A tryptophan sat in a surface loop of the target, thioredoxin, immediately before its active-site Cys-Gly-Pro-Cys motif. Against this surface, a 75-residue minibinder was varied one candidate at a time. Every structure and binding outcome described here was computed rather than measured.

Target sequence: MSVQDVTSDTFRDTVVDASGPVLVDFWASWCGPCRKLAPVIDELAAEMGDRVTFAKVDVEEQQALAAMFQILSIPALLIFKDGKKVDEIIGARPKAEIRQRLEAHL

Starting binder sequence: RKISLKEFKELLAKSDDFSDLYLMRKVLKSIKKILKERGKEEISIEELIELIKELAKKYGKEEYYEILKKVLENQ

Here is the predicted structure of the unmutated complex.
């Protein structure tokens, strides 16, 4: 499974109405740590994509979504389950930590 | 020496240190306004550093000014 680009128009269907955990990567092209984290998230999507939906939100193009979830620092990984935010990981963290947090919500 | 908005974003993307969304939005908004008012596509690096200094002070983000200054001066 690959990481889906999500916009304000698709957020409900992809994230809120999903039937399992969703990891949402809030990022921007000018964010160096975000660019380093991206391949880690791609790896997790390849490994866990049958159990977890992986999405990304460009905060420059989707400013309303970033404001809605009060994103002040990026990268920010928000974990949703059953339409509710259940966890958040701020900053670039190791792959194993992100996996462990996702597995806790399976 | 001068820098475009695109070049500024590319320079930041190479740095591991800067990730503050709030200050960056204020900086980008101010740069866009200045360039539009002057009919230009580039701003001097010296002027950009001063702009960032003023915005960082205004919004209580002075620690990020030093990071951004270092990125701009190490081109």
């Amino acid at each position: 499974m690959s990481v889906q680009d999500v916009t304000s128009d698709t957020f409900r269907d992809t994230v809120v109405d999903a039937s399992g955990p969703v990891l949402v990567d809030f990022w921007a092209s000018w964010c160096g740590p975000c660019r380093k984290l991206a391949p880690v998230i791609d790896e997790l999507a390849a490994e866990m994509g049958d159990r977890v939906t992986f999405a990304k939100v460009d905060v420059e193009e989707q400013q309303a979504l970033a404001a809605m979830f009060q994103i002040l620092s990026i990268p920010a990984l928000l974990i949703f389950k059953d339409g509710k935010k259940v966890d958040e990981i701020i900053g670039a963290r190791p792959k194993a930590e992100i996996r462990q947090r996702l597995e806790a919500h399976l | 020496r001068k820098i475009s908005l695109k070049e500024f974003k590319e320079l930041l993307a190479k740095s591991d240190d800067f990730s503050d969304l709030y200050l960056m939005r204020k900086v980008l908004k101010s740069i866009k306004k200045i360039l539009k008012e002057r009919g230009k596509e580039e701003i001097s690096i010296e002027e950009l550093i001063e702009l960032i200094k003023e915005l960082a002070k205004k919004y209580g983000k002075e620690e990020y000014y030093e990071i951004l200054k270092k990125v701009l001066e190490n081109q």

The tryptophan, target Trp30, was surrounded by binder Lys9, Leu12 and Ala13 from the first helix, Phe18 from the following loop, and Leu21 and Met24 from the second helix. Binder Ser19 and Leu21 made backbone hydrogen bonds to target Ile74 and Leu72, respectively, and binder Asp16 formed a salt bridge with target Lys36. Each candidate was made from, and compared with, the best design so far, called the baseline.

## Candidate 1: position 18

With phenylalanine 18 to valine, the binder was predicted to bind tighter than the baseline. Both loop residues lay against target Trp30, but with valine, binder Leu28 also reached that ring and binder Leu21 settled against target Leu72. Binder Ser19 traded a hydrogen bond to target Ile74 for one to Ser73. The smaller side chain may have let its neighbours seat better, and it was kept.

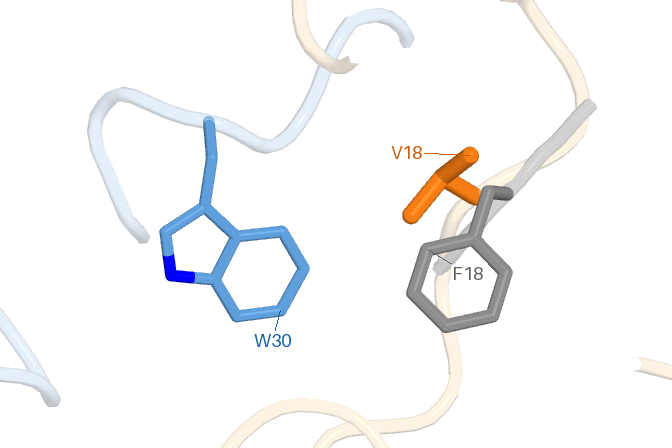
Phenylalanine 18 (gray) to valine (orange), beside target Trp30 (blue). Here and below, any dashes link polar atoms that lie close in one sampled model; a bond that most other predictions lack is treated as absent in the text.

## Candidate 2: position 13

Prediction placed alanine 13 to glycine below the baseline. The backbone hydrogen bond to target Trp30 survived, but the close fit against Trp30 and Arg35 went with the methyl group. Glycine may also have loosened the helix, and alanine stayed.

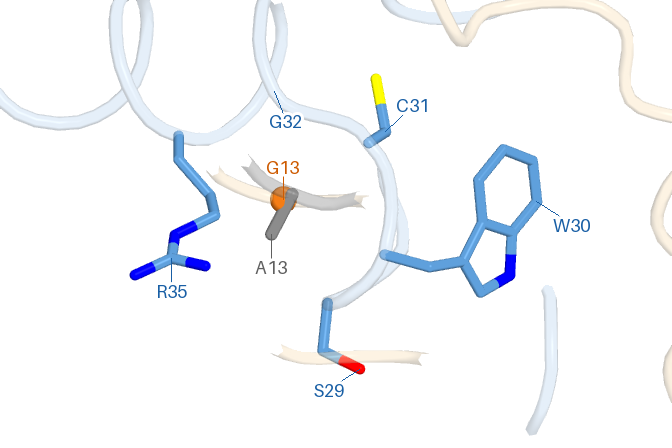
Alanine 13 to glycine, with target Trp30, Gly32 and Arg35.

## Candidate 3: position 12

The binder was changed by leucine 12 to alanine, with no net effect on predicted binding. Leucine had rested on target Trp30, whereas alanine only grazed Trp30 and Gly32. That contact apparently contributed little, though without a gain the replacement was not kept.

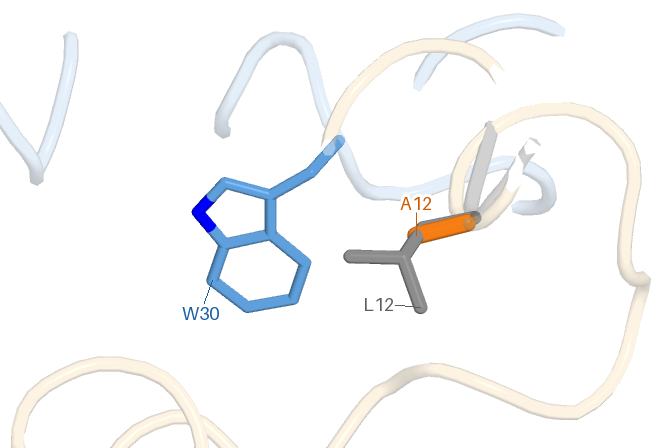
Leucine 12 to alanine, beside target Trp30.

## Candidate 4: position 19

Serine 19 to threonine was a predicted gain for binding. This loop residue retained its backbone hydrogen bonds with target Ser73 and Ile74 and now also met Pro33. Threonine's extra methyl group plausibly suited the nonpolar proline ring, and the replacement joined the baseline.

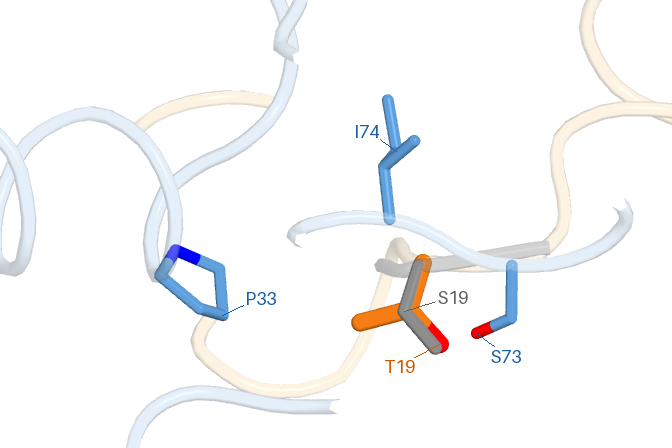
Serine 19 to threonine, with target Pro33, Ser73 and Ile74.

## Candidate 5: positions 13, 16, 20 and 25

The replacements were alanine 13 to phenylalanine, aspartate 16 to alanine, aspartate 20 to asparagine and arginine 25 to leucine. The modelled hold was far looser, and no reliable arrangement of the complex emerged. In the baseline, Ala13 had fitted against target Trp30 and Arg35, Asp16 had paired with target Lys36, Arg25 had met target Gln63, and Asp20 had been marginal. Crowding or a lost charge pair could have contributed, but the causes were inseparable. Nothing was kept.

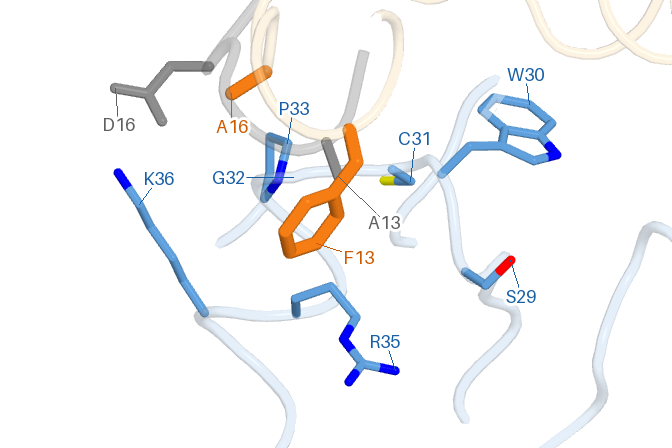
Alanine 13 to phenylalanine and aspartate 16 to alanine, with target Trp30, Arg35 and Lys36.

## Candidate 6: position 18

Computed against the baseline, valine 18 to isoleucine came out flat for binding. Both branched side chains leaned on target Trp30, and the extra carbon seemed to add nothing. Valine remained.

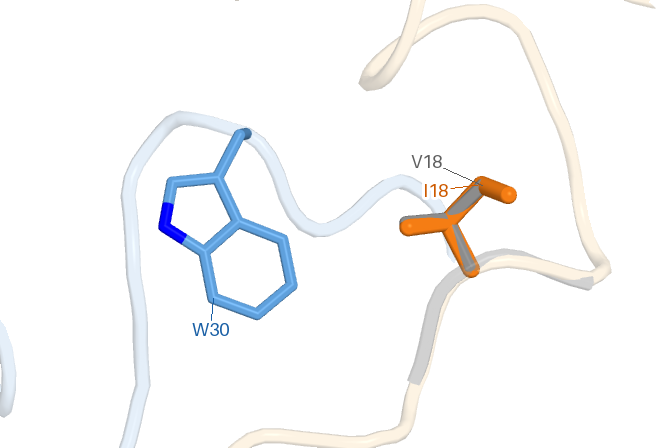
Valine 18 to isoleucine, beside target Trp30.

## Candidate 7: position 12

The leucine 12 to alanine variant, now carrying Thr19, was predicted to bind about as well as the baseline. Contact with target Trp30 again dwindled to a light touch, supporting the view that leucine's bulk was dispensable. The baseline stood.

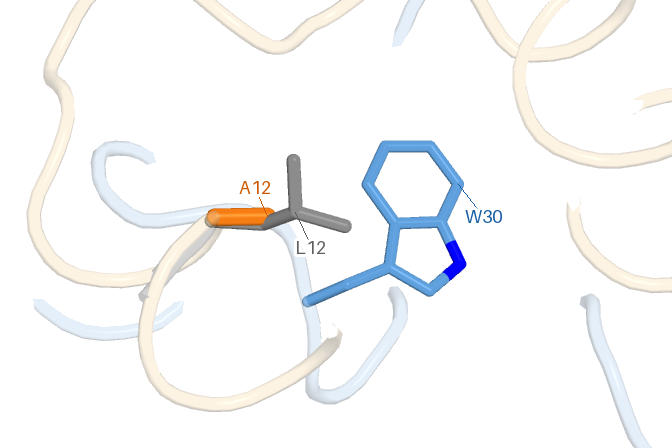
Leucine 12 to alanine, next to target Trp30.

## Candidate 8: position 13

Modelling put alanine 13 to glycine, now alongside Thr19, far below the baseline. This time the binder could not be placed with confidence, so no new contacts could be read. Both glycine results suggested that alanine's fit against target Trp30 and Arg35, or its support of the helix, mattered. Alanine was retained.

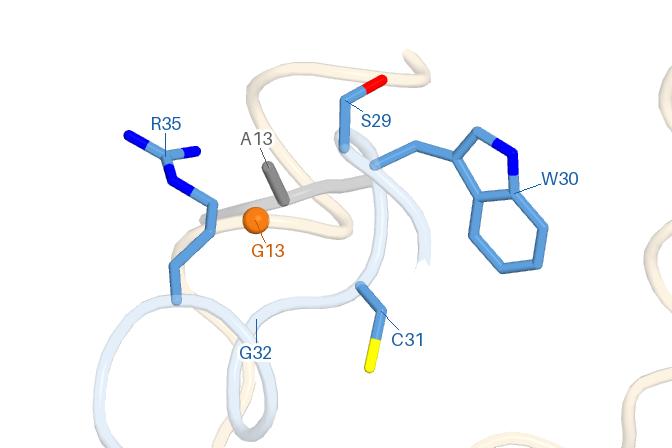
Alanine 13 to glycine, near target Trp30, Cys31 and Arg35.

## Candidate 9: positions 12, 18, 21 and 24

The binder received leucine 12 to alanine, valine 18 to serine, leucine 21 to methionine and methionine 24 to phenylalanine. Severe impairment of predicted binding followed, with no dependable model of the complex. All the original residues had touched target Trp30, so its nonpolar surroundings were probably disrupted. No single replacement could be blamed, and none was kept.

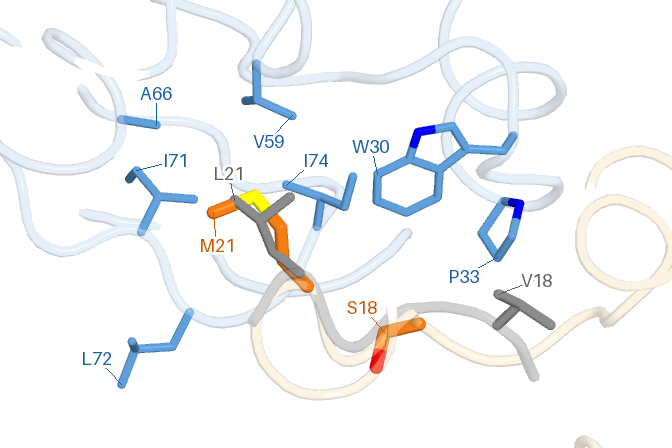
Leucine 21 to methionine and valine 18 to serine, with target Trp30, Val59, Ile71 and Leu72.

## Candidate 10: positions 9, 13, 15 and 25

Together, lysine 9 to methionine, alanine 13 to glutamate, serine 15 to threonine and arginine 25 to lysine were a large predicted loss. The binder shifted on the target. Glu13 met target Gly32 but lacked alanine's backbone bond to Trp30, Leu12 and Val18 left the tryptophan, and Asp16 lost its salt bridge. Met9 still touched the ring, while Thr15 had no steady partner.

New contacts, including a salt bridge from binder Lys25 to target Glu60 and a backbone bond from binder Asp17 to target Ala92, evidently did not compensate. The cause of the shift was not isolated, and the candidate was dropped.

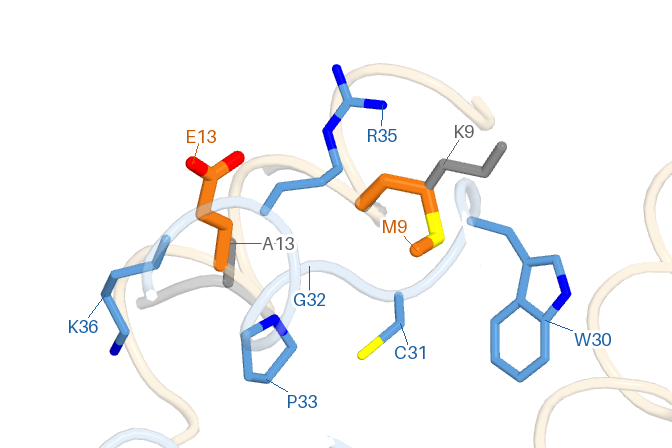
Alanine 13 to glutamate and lysine 9 to methionine, with the old binder laid onto the new pose near target Trp30, Gly32 and Arg35.

## Candidate 11: position 21

The replacement was leucine 21 to glycine, and the predicted hold became far looser. The backbone bond to target Leu72 persisted, but side-chain contact with Trp30, Val59, Ile71 and Leu72 vanished. This hydrophobic patch apparently needed a side chain to cover it, and leucine stayed.

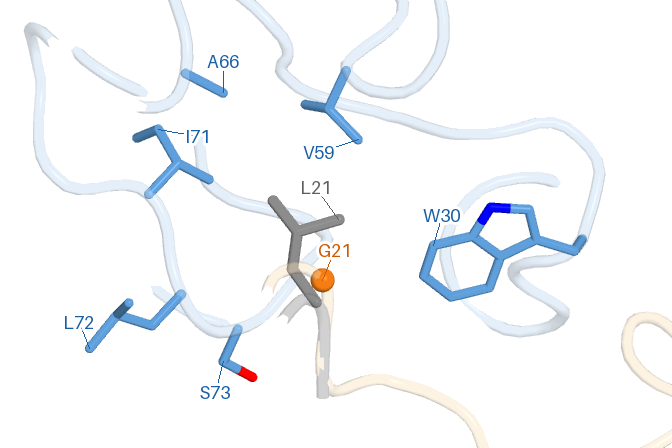
Leucine 21 to glycine, with target Trp30, Val59, Ile71 and Leu72.

## Candidate 12: position 12

For leucine 12 to arginine, the computed outcome was strongly negative. Arginine still lay against target Trp30, but binder Val18 lost the ring. Binder Thr19 moved against target Trp30 and Ile74 and gave up its bond to Ser73. Since alanine had been tolerated here, the long, charged side chain probably disturbed the neighbouring loop. It was discarded.

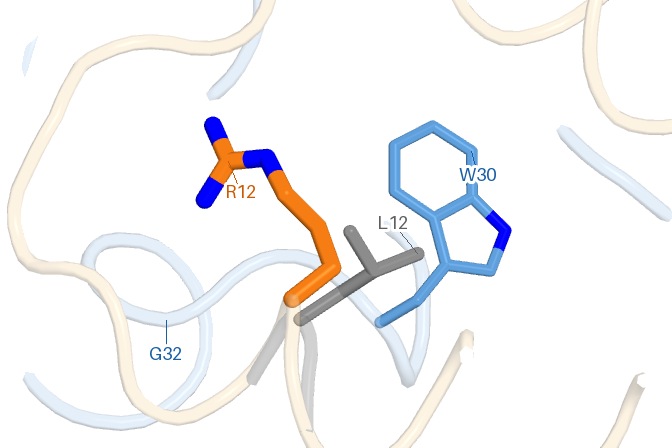
Leucine 12 to arginine, with target Trp30 and Gly32.

## Candidate 13: position 9

The lysine 9 to isoleucine variant and the baseline were expected to bind about equally. Isoleucine preserved the contact with target Trp30 and added Ser29. Lysine's hydrocarbon stem may already have served the ring adequately, and the baseline was unchanged.

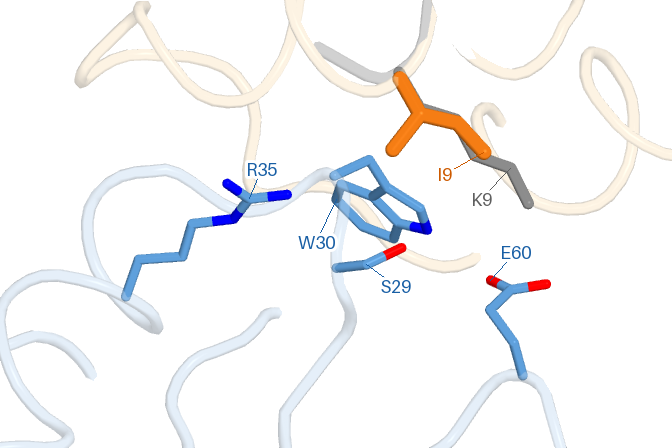
Lysine 9 to isoleucine, with target Ser29 and Trp30.

## Candidate 14: positions 9, 18, 21 and 22

Prediction placed the combination of lysine 9 to isoleucine, valine 18 to isoleucine, leucine 21 to valine and tyrosine 22 to proline above the baseline. Both isoleucines touched target Trp30. Val21 kept target Val59 and Leu72, including the backbone bond, while exchanging Trp30 and Ile71 for Ser73 and Ile74. Pro22 rested on target Leu72, which tyrosine had only brushed. Nearby, binder Thr19 gained packing against target Ile74 and rearranged its bond to Ser73, and binder Leu28 moved from target Trp30 to Glu60.

Each isoleucine had been neutral alone, which hinted at a closer fit near the start of the second helix, where proline is often tolerated. No individual replacement could be credited, however, and all four were carried forward.

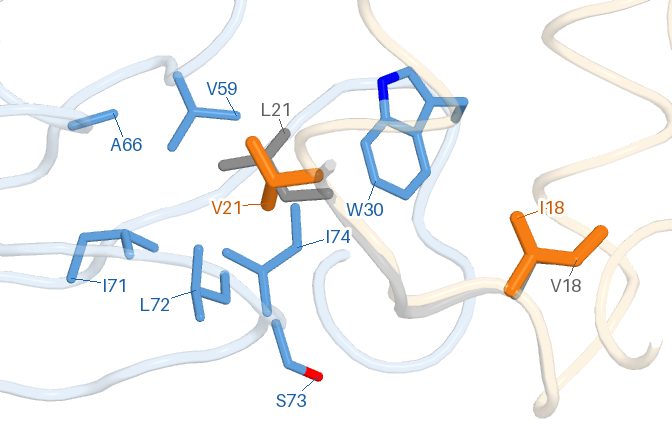
Leucine 21 to valine and valine 18 to isoleucine, with target Trp30, Val59, Leu72, Ser73 and Ile74.

## Candidate 15: position 25

Changing arginine 25 to leucine had no net effect on computed binding. Leucine maintained the second helix's contact with target Gln63 and added Glu60. Binder Val21 gained target Ile71 and binder Leu28 regained the tryptophan, but Thr19 lost its hydrogen bond to target Ser73. These changes may have cancelled, and arginine remained.

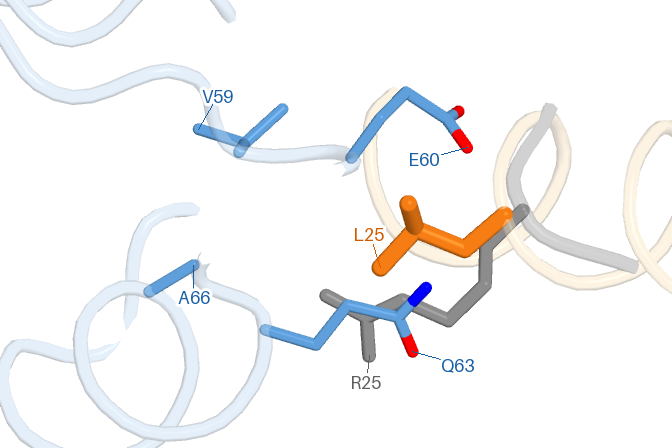
Arginine 25 to leucine, with target Glu60 and Gln63.

## Candidate 16: position 19

Threonine 19 to isoleucine was a loss for predicted binding. The hydrogen bonds to target Ser73 and Ile74 disappeared, isoleucine merely skimmed Trp30 and Leu72, and binder Ile18 left the tryptophan. A larger side chain with no hydroxyl probably kept the loop from seating against the target backbone. Threonine stayed.

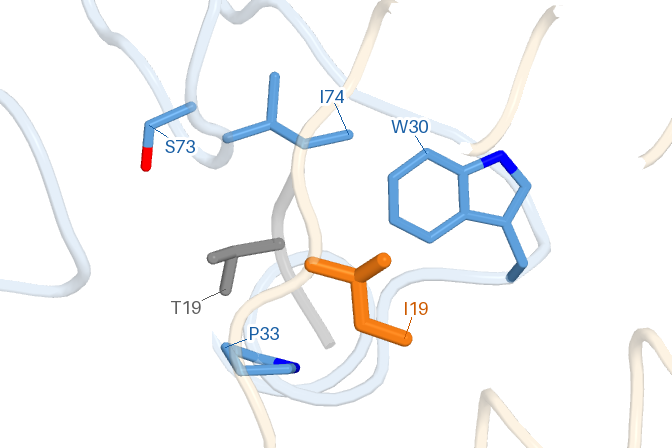
Threonine 19 to isoleucine, with target Trp30, Pro33, Ser73 and Ile74.

## Candidate 17: position 9

The replacement was isoleucine 9 to valine, and the modelled hold was neither tighter nor looser. Valine touched target Ser29 and Trp30 just as isoleucine had, consistent with a tolerant position. Isoleucine was retained.

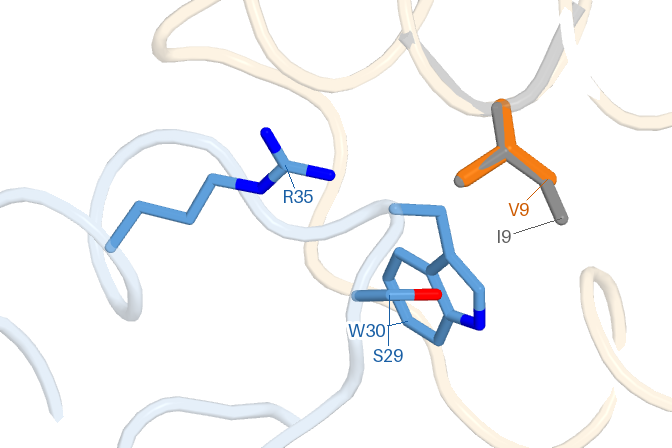
Isoleucine 9 to valine, with target Ser29, Trp30 and Arg35.

## Candidate 18: position 13

Computed against the baseline, alanine 13 to methionine was negative for binding. Methionine lay against target Ser29 and Trp30, but lost the backbone bond to Trp30 and the contact with Arg35. A salt bridge from binder Glu10 to target Arg35 also broke, and binder Leu28 left target Glu60. The longer side chain probably held the helix away from the target, and it was not kept.

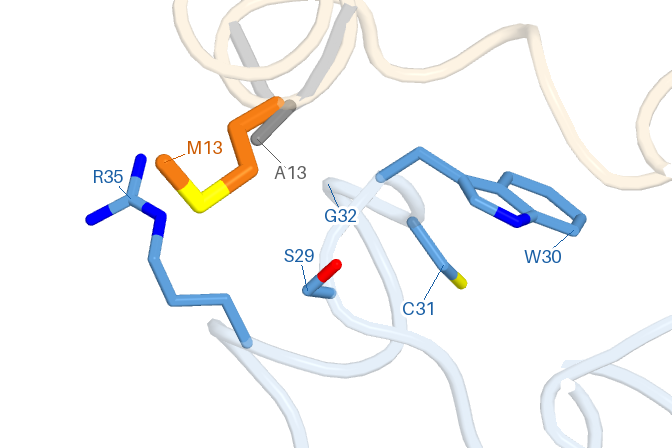
Alanine 13 to methionine, with target Ser29, Trp30 and Arg35.

## The resulting design

The best design was candidate 14: RKISLKEFIELLAKSDDITDVPLMRKVLKSIKKILKERGKEEISIEELIELIKELAKKYGKEEYYEILKKVLENQ

It carried Ile9, Ile18, Thr19, Val21 and Pro22 in place of the starting residues. Its interface was modelled with confidence, and its predicted binding was far better than that of the starting design.

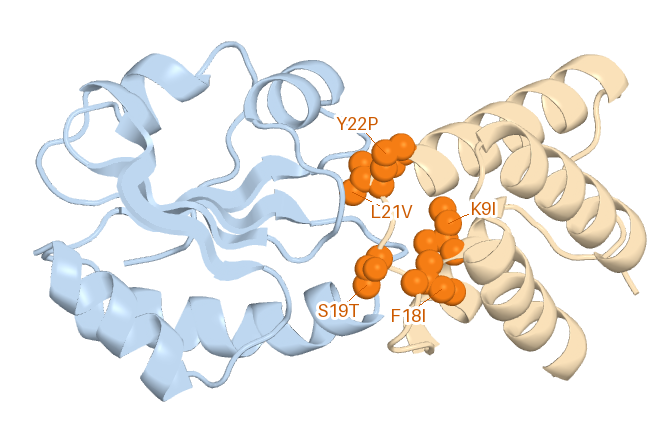
The final complex, with the target pale blue, the binder pale orange and the side chains that differ from the start as orange spheres.

## What the predictions favored

The predictions favored a binder that surrounded target Trp30 with compact nonpolar groups while making backbone hydrogen bonds to Trp30, Leu72 and Ile74. Binder positions 13, 18, 19 and 21 appeared to carry this interface. Position 13 did best with alanine, apparently large enough to touch the target yet small enough to let the backbones meet. Position 18 favored valine or isoleucine over phenylalanine, and position 19 favored threonine, which offered both a hydroxyl and a methyl group. Position 21 called for an aliphatic side chain over target Val59 and Leu72, either leucine or, in the best combination, valine beside Pro22.

Around this core, binder Glu10 and Asp16 paired with target Arg35 and Lys36, although neither was tested alone. Positions 9 and 25 tolerated the single replacements tried, and position 12 could shrink to alanine. The predictions disfavored glycine at 13 or 21, added bulk at 13, arginine at 12 and isoleucine at 19.